Interviewer: The target is the protein component of ribonuclease P from Proteinivorax.

Its sequence is: MANFLPLKKDSEFRHIYKVGFSKATKHLVVYCIKNDDNNRLPRIGFVASKKIGNAVVRNRYRRLMKEALKTVNEFSGYDLIVLARPRIVKADFKTICKDVNFLLKRQNIFR

The starting nanobody, numbered sequentially along the chain, is: QVQLVESGGGLVQPGRSLRLSCAASGYILEFDQTAWYRQAPGKQRELVASIAPDGIIIYADSVKGRFTISRDNGKNTVYLQMNSLKPEDTAVYYCNVPTGNYWGQGTQVTVSS

Predicted starting complex, target first:
């Protein structure tokens, strides 16, 4: 099960948006950047657009994406932004887990 | 099919303003990051500004304080307000969605007396 820490600063988000690679499914987008430090936990930001719903709904889907990311294999050397797209409200937790795992594999984050 | 269409470029005198627009079809700009790039003759394409769905904004140092990026989600359009234009801002300006690597055709901005 993957362990990680949150992104805290706006500058961390801006850096990943600026130079990170991204891939998407219809439910979510994953941005990634190499941090090249296999000795520290990955730092992850979870984002939900206002189109998802009100603040309660957005918080719910940020939490679901966080729980989904915990279910994948451990990884190191990368920091991520996981961005919910509005269609995520039509996906169950199993589908969100599948999408997260798929996008990390496509980005060669797992071996 | 994703299309990005830029408009609003032109010839202006130094110190004047222009507003560029990027209208999207086949893609909802609110769902992901949108960026403006520019390319001057003989130079590499460079990031000018970008806006993410959560409102996080990036500017190149050369345009901070003069340019403003914004998004109108109702019109599915991203804007670049360019104030205090300088001859060095002369370039073709491109709209881009980094995920999927979608680009518009570009709009020419020329700042010259």
């Amino acid at each position: 099960m993957a362990n990680f820490l949150p992104l805290k600063k706006d500058s961390e988000f801006r850096h990943i948006y600026k130079v990170g690679f991204s891939k998407a499914t219809k439910h979510l987008v994953v941005y990634c950047i190499k941090n090249d430090d296999n000795n520290r936990l990955p730092r992850i930001g979870f984002v939900a657009s206002k189109k998802i719903g009100n603040a309660v709904v957005r918080n719910r889907y940020r939490r679901l994406m966080k729980e989904a990311l915990k279910t994948v294999n451990e990884f190191s050397g990368y920091d991520l932004i996981v961005l919910a797209r509005p269609r995520i409200v039509k996906a169950d937790f199993k589908t969100i887990c599948k999408d997260v795992n798929f996008l990390l594999k496509r980005q060669n984050i797992f071996r | 099919q994703v299309q990005l269409v830029e408009s609003g470029g032109g010839l202006v005198q130094p110190g004047r303003s222009l507003r560029l627009s990027c209208a999207a079809s086949g893609y909802i700009l609110e769902f992901d990051q949108t960026a403006w790039y520019r390319q001057a003759p003989g130079k590499q394409r460079e990031l000018v500004a970008s806006i993410a769905p959560d409102g996080i904004i990036i500017y190149a140092d050369s345009v901070k304080g003069r340019f403003t990026i914004s998004r109108d989600n109702g019109k599915n359009t991203v804007y670049l307000q360019m104030n205090s234009l300088k001859p060095e801002d002369t370039a073709v300006y491109y709209c881009n969605v980094p995920t999927g690597n979608y680009w518009g055709q570009g709009t020419q901005v020329t700042v010259s007396s």

Designer: Every structure and outcome here is a computed prediction, untested by experiment.

Interviewer: What happens in the first round, with Q33Y in the nanobody's CDR1?

Designer: It ranks lower. Gln33 rests on the target's Tyr17 and hydrogen bonds to that residue's backbone. With tyrosine, the model finds no reliable placement for the binder. A rigid ring probably cannot put a donor where the flexible glutamine puts its amide.

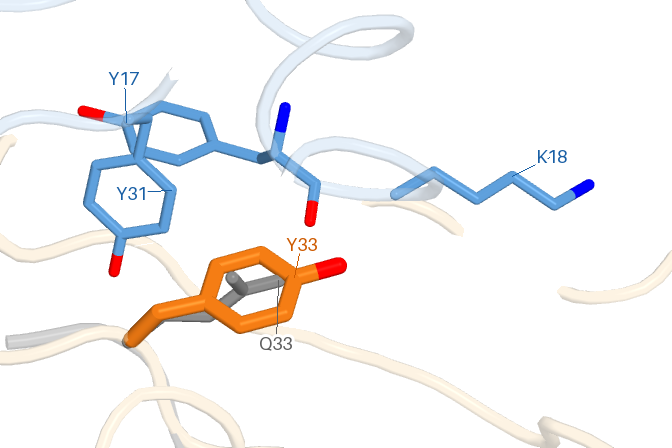
Q33Y overlaid on the parent pose near Tyr17, Lys18 and Tyr31, with the old side chain gray, the new one orange and target residues blue. These views use one predicted model apiece and draw its polar contacts as dashes; some don't hold up in repeat predictions, and the text doesn't count them.

Interviewer: And P53N, in CDR2?

Designer: It is predicted to bind much worse. The binder's Pro53 lies against Leu83 on a target strand, and the asparagine variant has no dependable pose. Asparagine is more polar and frees the backbone, so both nonpolar contact and loop shape may suffer.

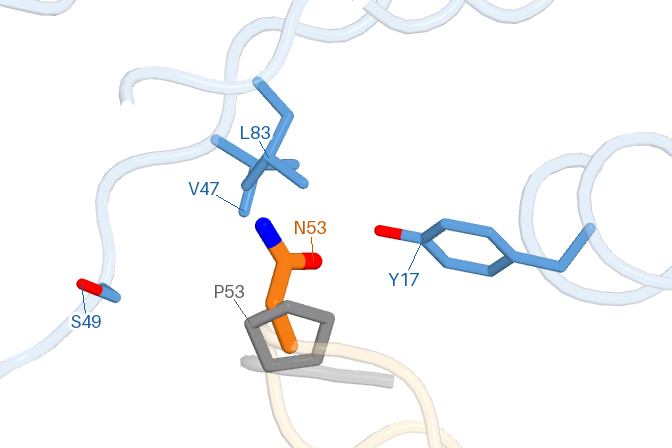
P53N on the parent pose, near target Tyr17, Val47 and Leu83.

Interviewer: How does D32S fare in CDR1?

Designer: It is predicted to be neutral, so the parent sequence stays. Asp32 hydrogen bonds to the target's Tyr31, whereas serine only grazes target Ser22 and Lys23. The binder shifts: its Gln33 gains a hydrogen bond to the backbone of target Gly20, and its Thr99 stops resting on Lys23. These changes may roughly cancel.

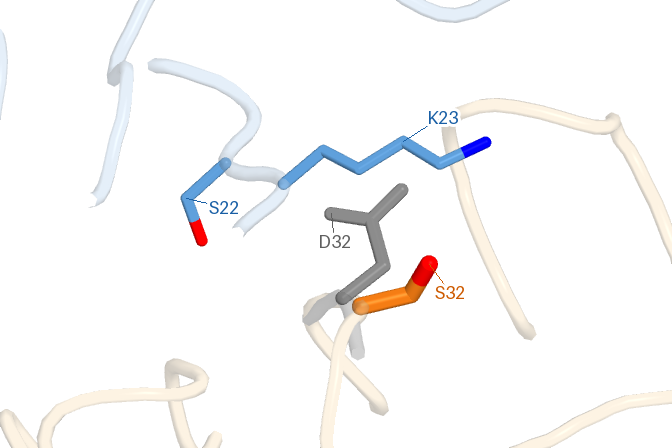
D32S near target Ser22 and Lys23, with the old binder overlaid on the new pose.

Interviewer: What about I58V in CDR2?

Designer: The modelled interface improves, and this becomes the parent sequence. Valine, like isoleucine, sits against Arg14 and Lys18 of a target helix, whose long side chains offer nonpolar stems. The partners are unchanged, so the contacts do not explain the gain.

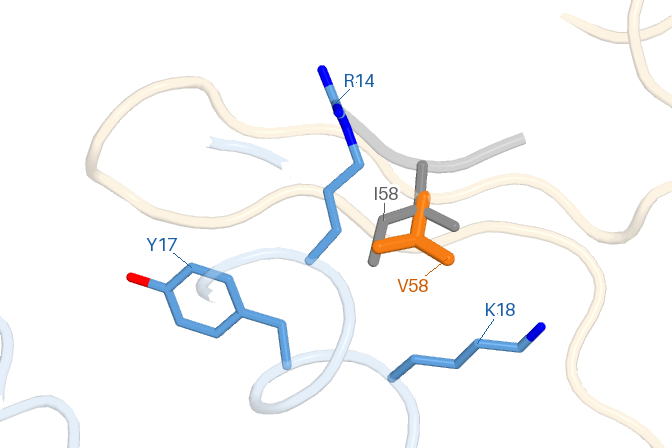
I58V beside target Arg14, Tyr17 and Lys18.

Interviewer: With Val58 in place, what does F31M do in CDR1?

Designer: It underperforms in silico. Phe31 lies against the target's Lys51 and Pro86. Methionine instead meets target Ala24 and Thr25, forming a backbone-to-backbone hydrogen bond with Ala24. That apparently fails to compensate for losing a flat ring against proline and the lysine stem.

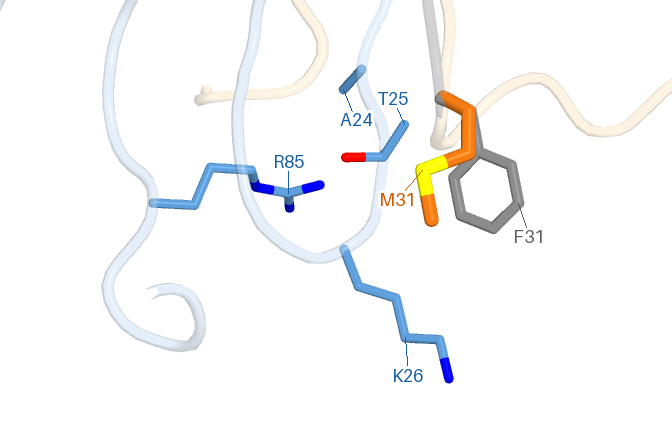
F31M near target Ala24, Thr25 and Arg85, with the old binder overlaid on the new pose.

Interviewer: What comes of I57T in CDR2?

Designer: It ranks far lower. Ile57 only brushes the target's Arg14, yet with threonine the model cannot settle on a binding arrangement. So faint a contact does not account for this. Perhaps the larger nonpolar side chain supports the nanobody's own loop.

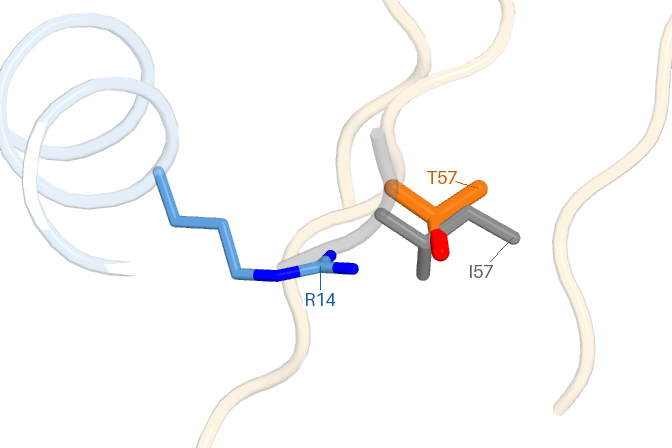
I57T with target Arg14.

Interviewer: And I57E at the same position?

Designer: This is predicted to be deleterious. Glutamate also just skims Arg14, with no salt bridge despite the opposite charges. The binder's Phe31 gains contact with target Arg85, but that does not rescue it. Both polar replacements fall behind isoleucine, suggesting a preference for nonpolar character.

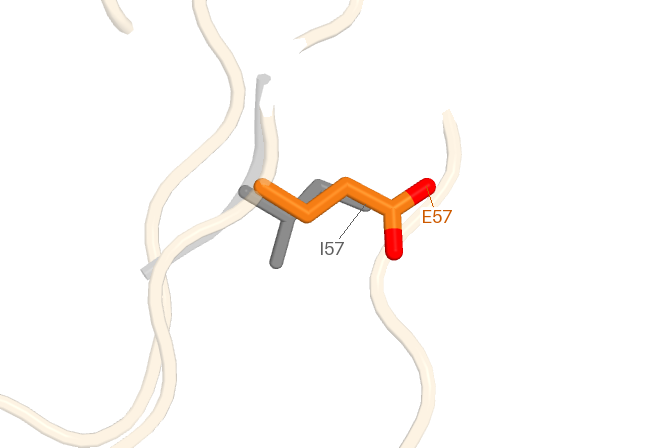
I57E, with no target residue close enough to be drawn.

Interviewer: Back in CDR1, how does D32E compare?

Designer: The modelled interface deteriorates sharply. Asp32 has its hydrogen bond to target Tyr31, while the glutamate variant cannot be placed with confidence. The charge is the same and the smaller serine is tolerated, so the extra length is the likely problem.

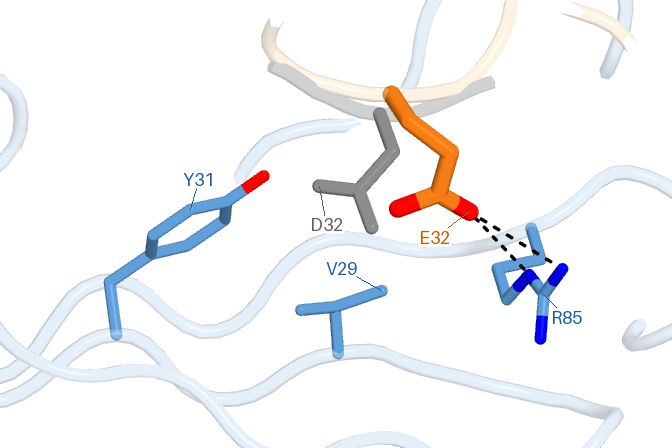
D32E near target Val29, Tyr31 and Arg85.

Interviewer: What does A52I do in CDR2?

Designer: It is predicted to bind far worse. The small methyl group of Ala52 sits against the target's Tyr17, and isoleucine yields no trustworthy pose. I infer that a branched side chain lacks room here and keeps the loop from closing in on the ring.

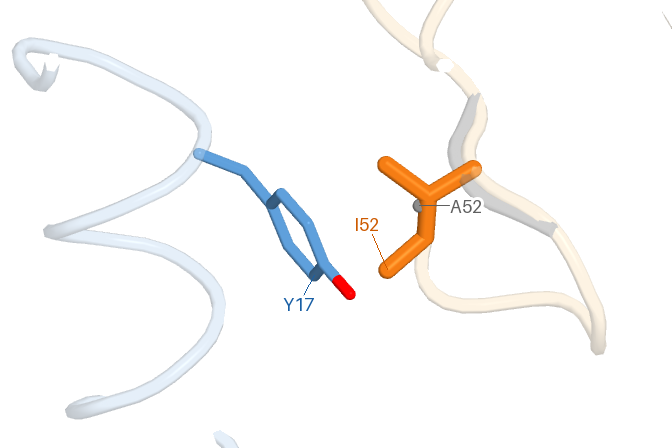
A52I on the parent pose, beside target Tyr17.

Interviewer: And D54F, further along that loop?

Designer: It underperforms badly in silico. Asp54 hydrogen bonds to the target's Tyr17 and nestles against both that residue and Val47. With phenylalanine, the binder's position becomes uncertain. The ring cannot make that hydrogen bond and may be too large for the site.

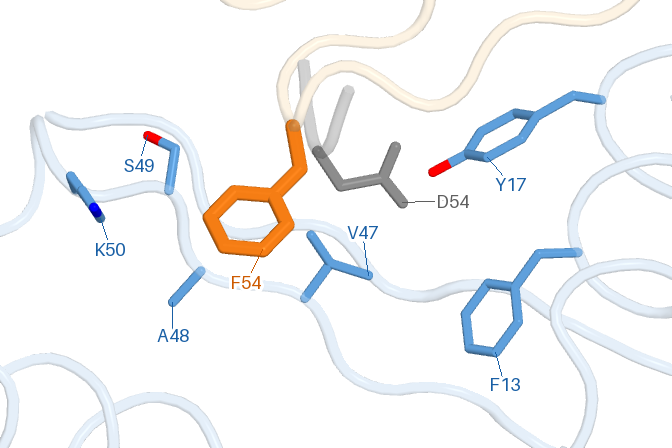
D54F on the parent pose, near target Phe13, Tyr17 and Val47.

Interviewer: How does the round with P53S go?

Designer: That ranks much lower. Pro53 contacts target Leu83 in the parent sequence, and serine gives no convincing complex. Since a small side chain fares poorly too, crowding alone is an unlikely explanation. Proline's rigidity or nonpolar ring seems to matter.

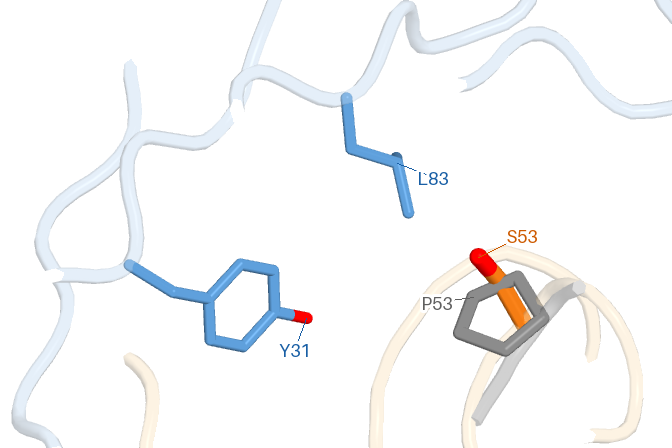
P53S on the parent pose, near target Tyr31 and Leu83.

Interviewer: What about Q33E?

Designer: It is predicted to be strongly deleterious. In this parent sequence, Gln33 lies against target Tyr17 and Tyr31, with hydrogen bonds to both, and the glutamate variant has no reliable pose. Glutamate has nearly the same shape but carries a charge and lacks the amide donor, which the Tyr17 backbone probably needs.

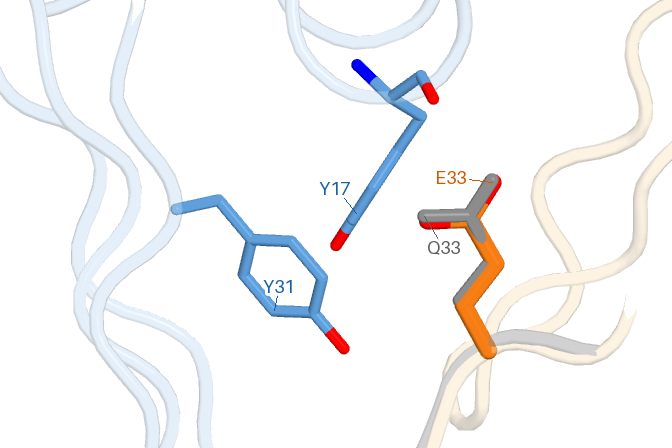
Q33E on the parent pose, beside target Tyr17 and Tyr31.

Interviewer: And I56S in CDR2?

Designer: The modelled interface deteriorates greatly. Ile56 spans Phe13, Arg14 and Tyr17 on the target helix, while serine leaves the docking unresolved. A short polar group presumably cannot cover the aromatic rings and arginine stem that isoleucine does.

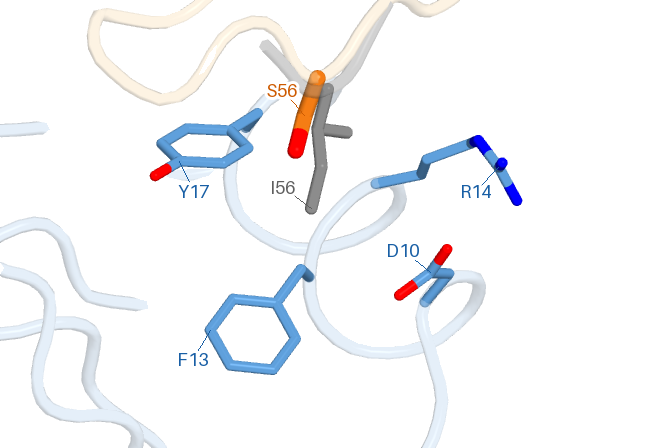
I56S on the parent pose, near target Asp10, Phe13, Arg14 and Tyr17.

Interviewer: What is the result for P53Y?

Designer: It ranks far below the parent sequence. Tyrosine offers more surface than the proline resting on target Leu83, but no credible pose emerges. Asparagine, serine and tyrosine differ widely in size, and all lack proline's backbone constraint. That points to loop shape as a shared cause.

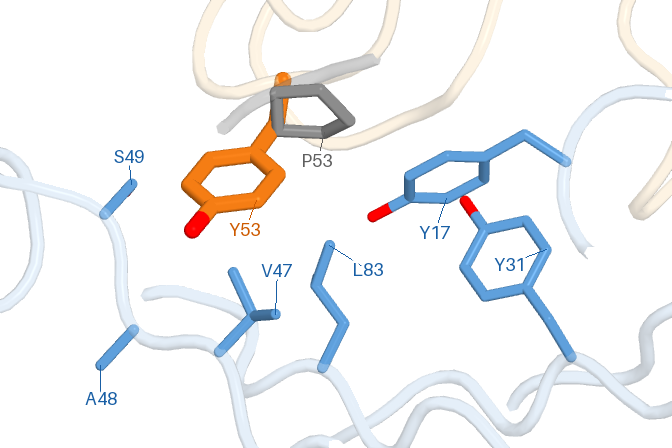
P53Y on the parent pose, near target Tyr17, Tyr31, Val47 and Leu83.

Interviewer: How does D54L fare?

Designer: It is predicted to bind much worse, and the model cannot place it reliably. Leucine branches like aspartate but gives up the hydrogen bond to target Tyr17. As with phenylalanine, simply adding nonpolar bulk near target Val47 does not seem to suit this site.

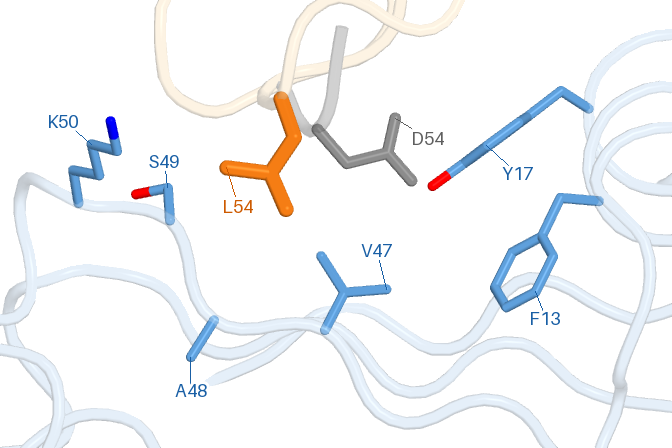
D54L on the parent pose, near target Phe13, Tyr17 and Val47.

Interviewer: And D54P?

Designer: It outperforms the parent sequence in silico by a wide margin and replaces it. Proline gives up aspartate's contacts with target Tyr17, keeps Val47 and reaches Phe13. The pose shifts, and CDR1 engages further: Phe31 meets target Ser49, Asp32 settles against target Tyr31, and Gln33 gains a hydrogen bond to that tyrosine.

So the hydrogen bond from position 54 is dispensable. Proline may offer a compact nonpolar surface while fixing the turn in a favorable shape, which leucine and phenylalanine cannot do.

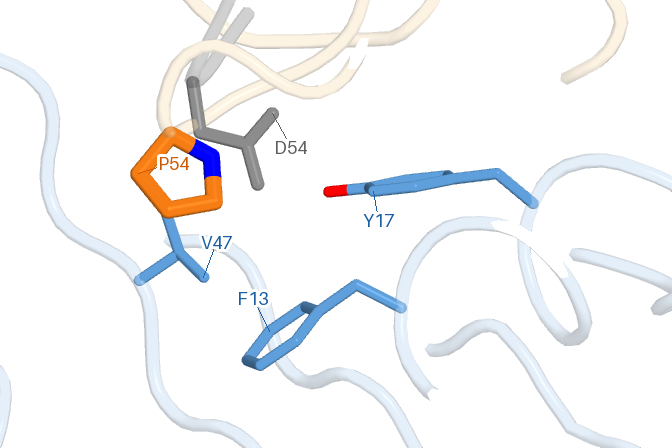
D54P beside target Phe13, Tyr17 and Val47.

Interviewer: With Val58 and Pro54 carried forward, what does T99F do in CDR3?

Designer: It ranks far lower. Thr99 hydrogen bonds to Ser22 and Tyr31 on the target's strands and leans on Val29. With phenylalanine, no dependable arrangement appears. Threonine's hydroxyl and methyl match this mixed surface, whereas the ring has no hydrogen-bonding group and is probably too bulky.

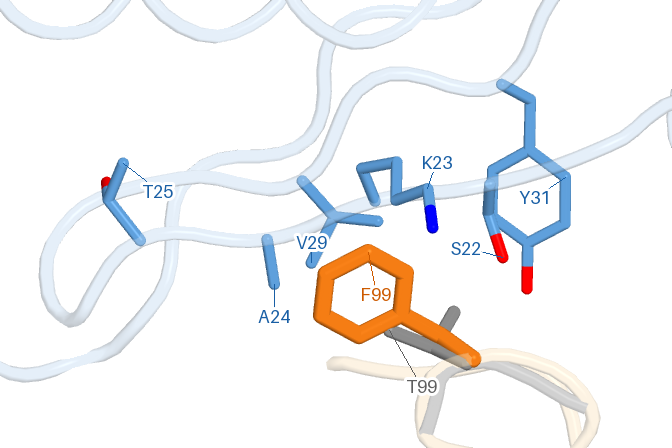
T99F on the parent pose, near target Ser22, Val29 and Tyr31.

Interviewer: What about I57L?

Designer: It is predicted to be beneficial and joins the parent sequence. Leucine makes only glancing contact with target Arg14, just as isoleucine does, so the contacts offer no explanation. Together with the threonine and glutamate results, this suggests that a sizable nonpolar residue helps within the nanobody itself.

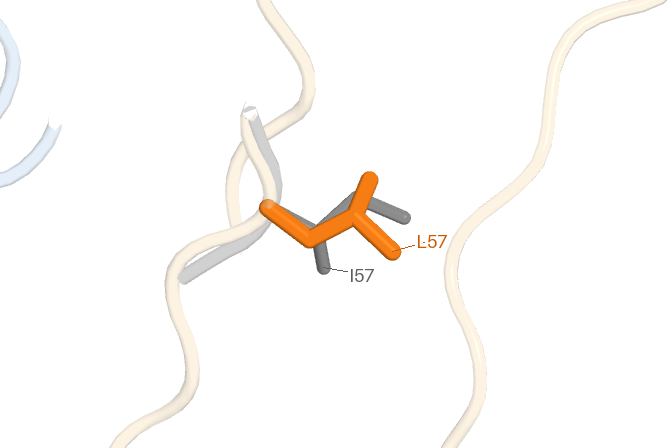
I57L, with no target residue near enough to be drawn.

Interviewer: And the same replacement next door, I56L?

Designer: The modelled interface deteriorates severely. Leucine keeps isoleucine's target partners, Asp10, Phe13, Arg14 and Tyr17, but things change around it. The binder's Pro53 gains contact with Leu83, and Leu57 gains a backbone hydrogen bond with Arg14. Meanwhile Asp32 leaves Leu83, Pro54 leaves Phe13, and Gln33 loses its hydrogen bond to target Tyr31. Moving the side-chain branch appears to disturb the fit of both loops.

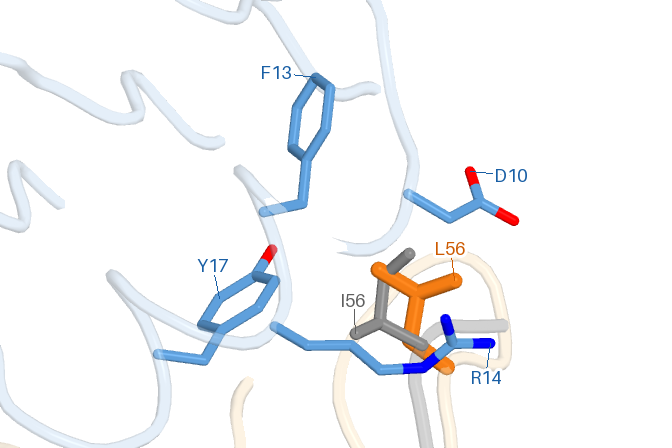
I56L beside target Asp10, Phe13, Arg14 and Tyr17.

Interviewer: Which design comes out best overall?

Designer: The one carrying I58V, D54P and I57L. It ranks far higher than the start, and its interface is predicted with confidence.

Its sequence is: QVQLVESGGGLVQPGRSLRLSCAASGYILEFDQTAWYRQAPGKQRELVASIAPPGILVYADSVKGRFTISRDNGKNTVYLQMNSLKPEDTAVYYCNVPTGNYWGQGTQVTVSS

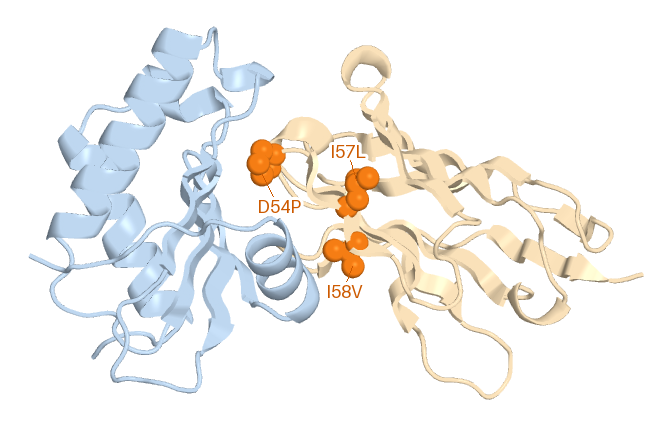
The final complex, with the target pale blue, the binder pale orange and side chains that differ from the start as orange spheres.

Interviewer: What does this target want from a binder?

Designer: The predictions favor a close fit around the helix bearing the target's Phe13, Arg14 and Tyr17. CDR2 supplies it with a small Ala52 against Tyr17, a branched Ile56 across the helix and Val58 on Arg14. Proline is preferred at both 53 and 54, probably for loop shape: in the final model, the Pro53 backbone hydrogen bonds to Tyr17, and Pro54 covers Phe13 and Val47. Position 57 does best with leucine despite hardly meeting the target.

Around the target's Tyr31, the predictions favor precisely sized polar groups. The binder's Asp32, Gln33 and Thr99 all hydrogen bond to it, with Gln33 also reaching the Tyr17 backbone and Thr99 reaching Ser22. Position 32 needs to stay short, though serine is tolerated in the starting design. At the edge, the binder's aromatic Phe31 lies on target Arg85 and Pro86.

The predictions argue against extra bulk at binder positions 32, 33, 52, 54 and 99, against polar residues at 56 and 57, and against giving up Pro53. They also discourage treating similar residues as interchangeable, since D32E, Q33E and I56L are each predicted to bind far worse.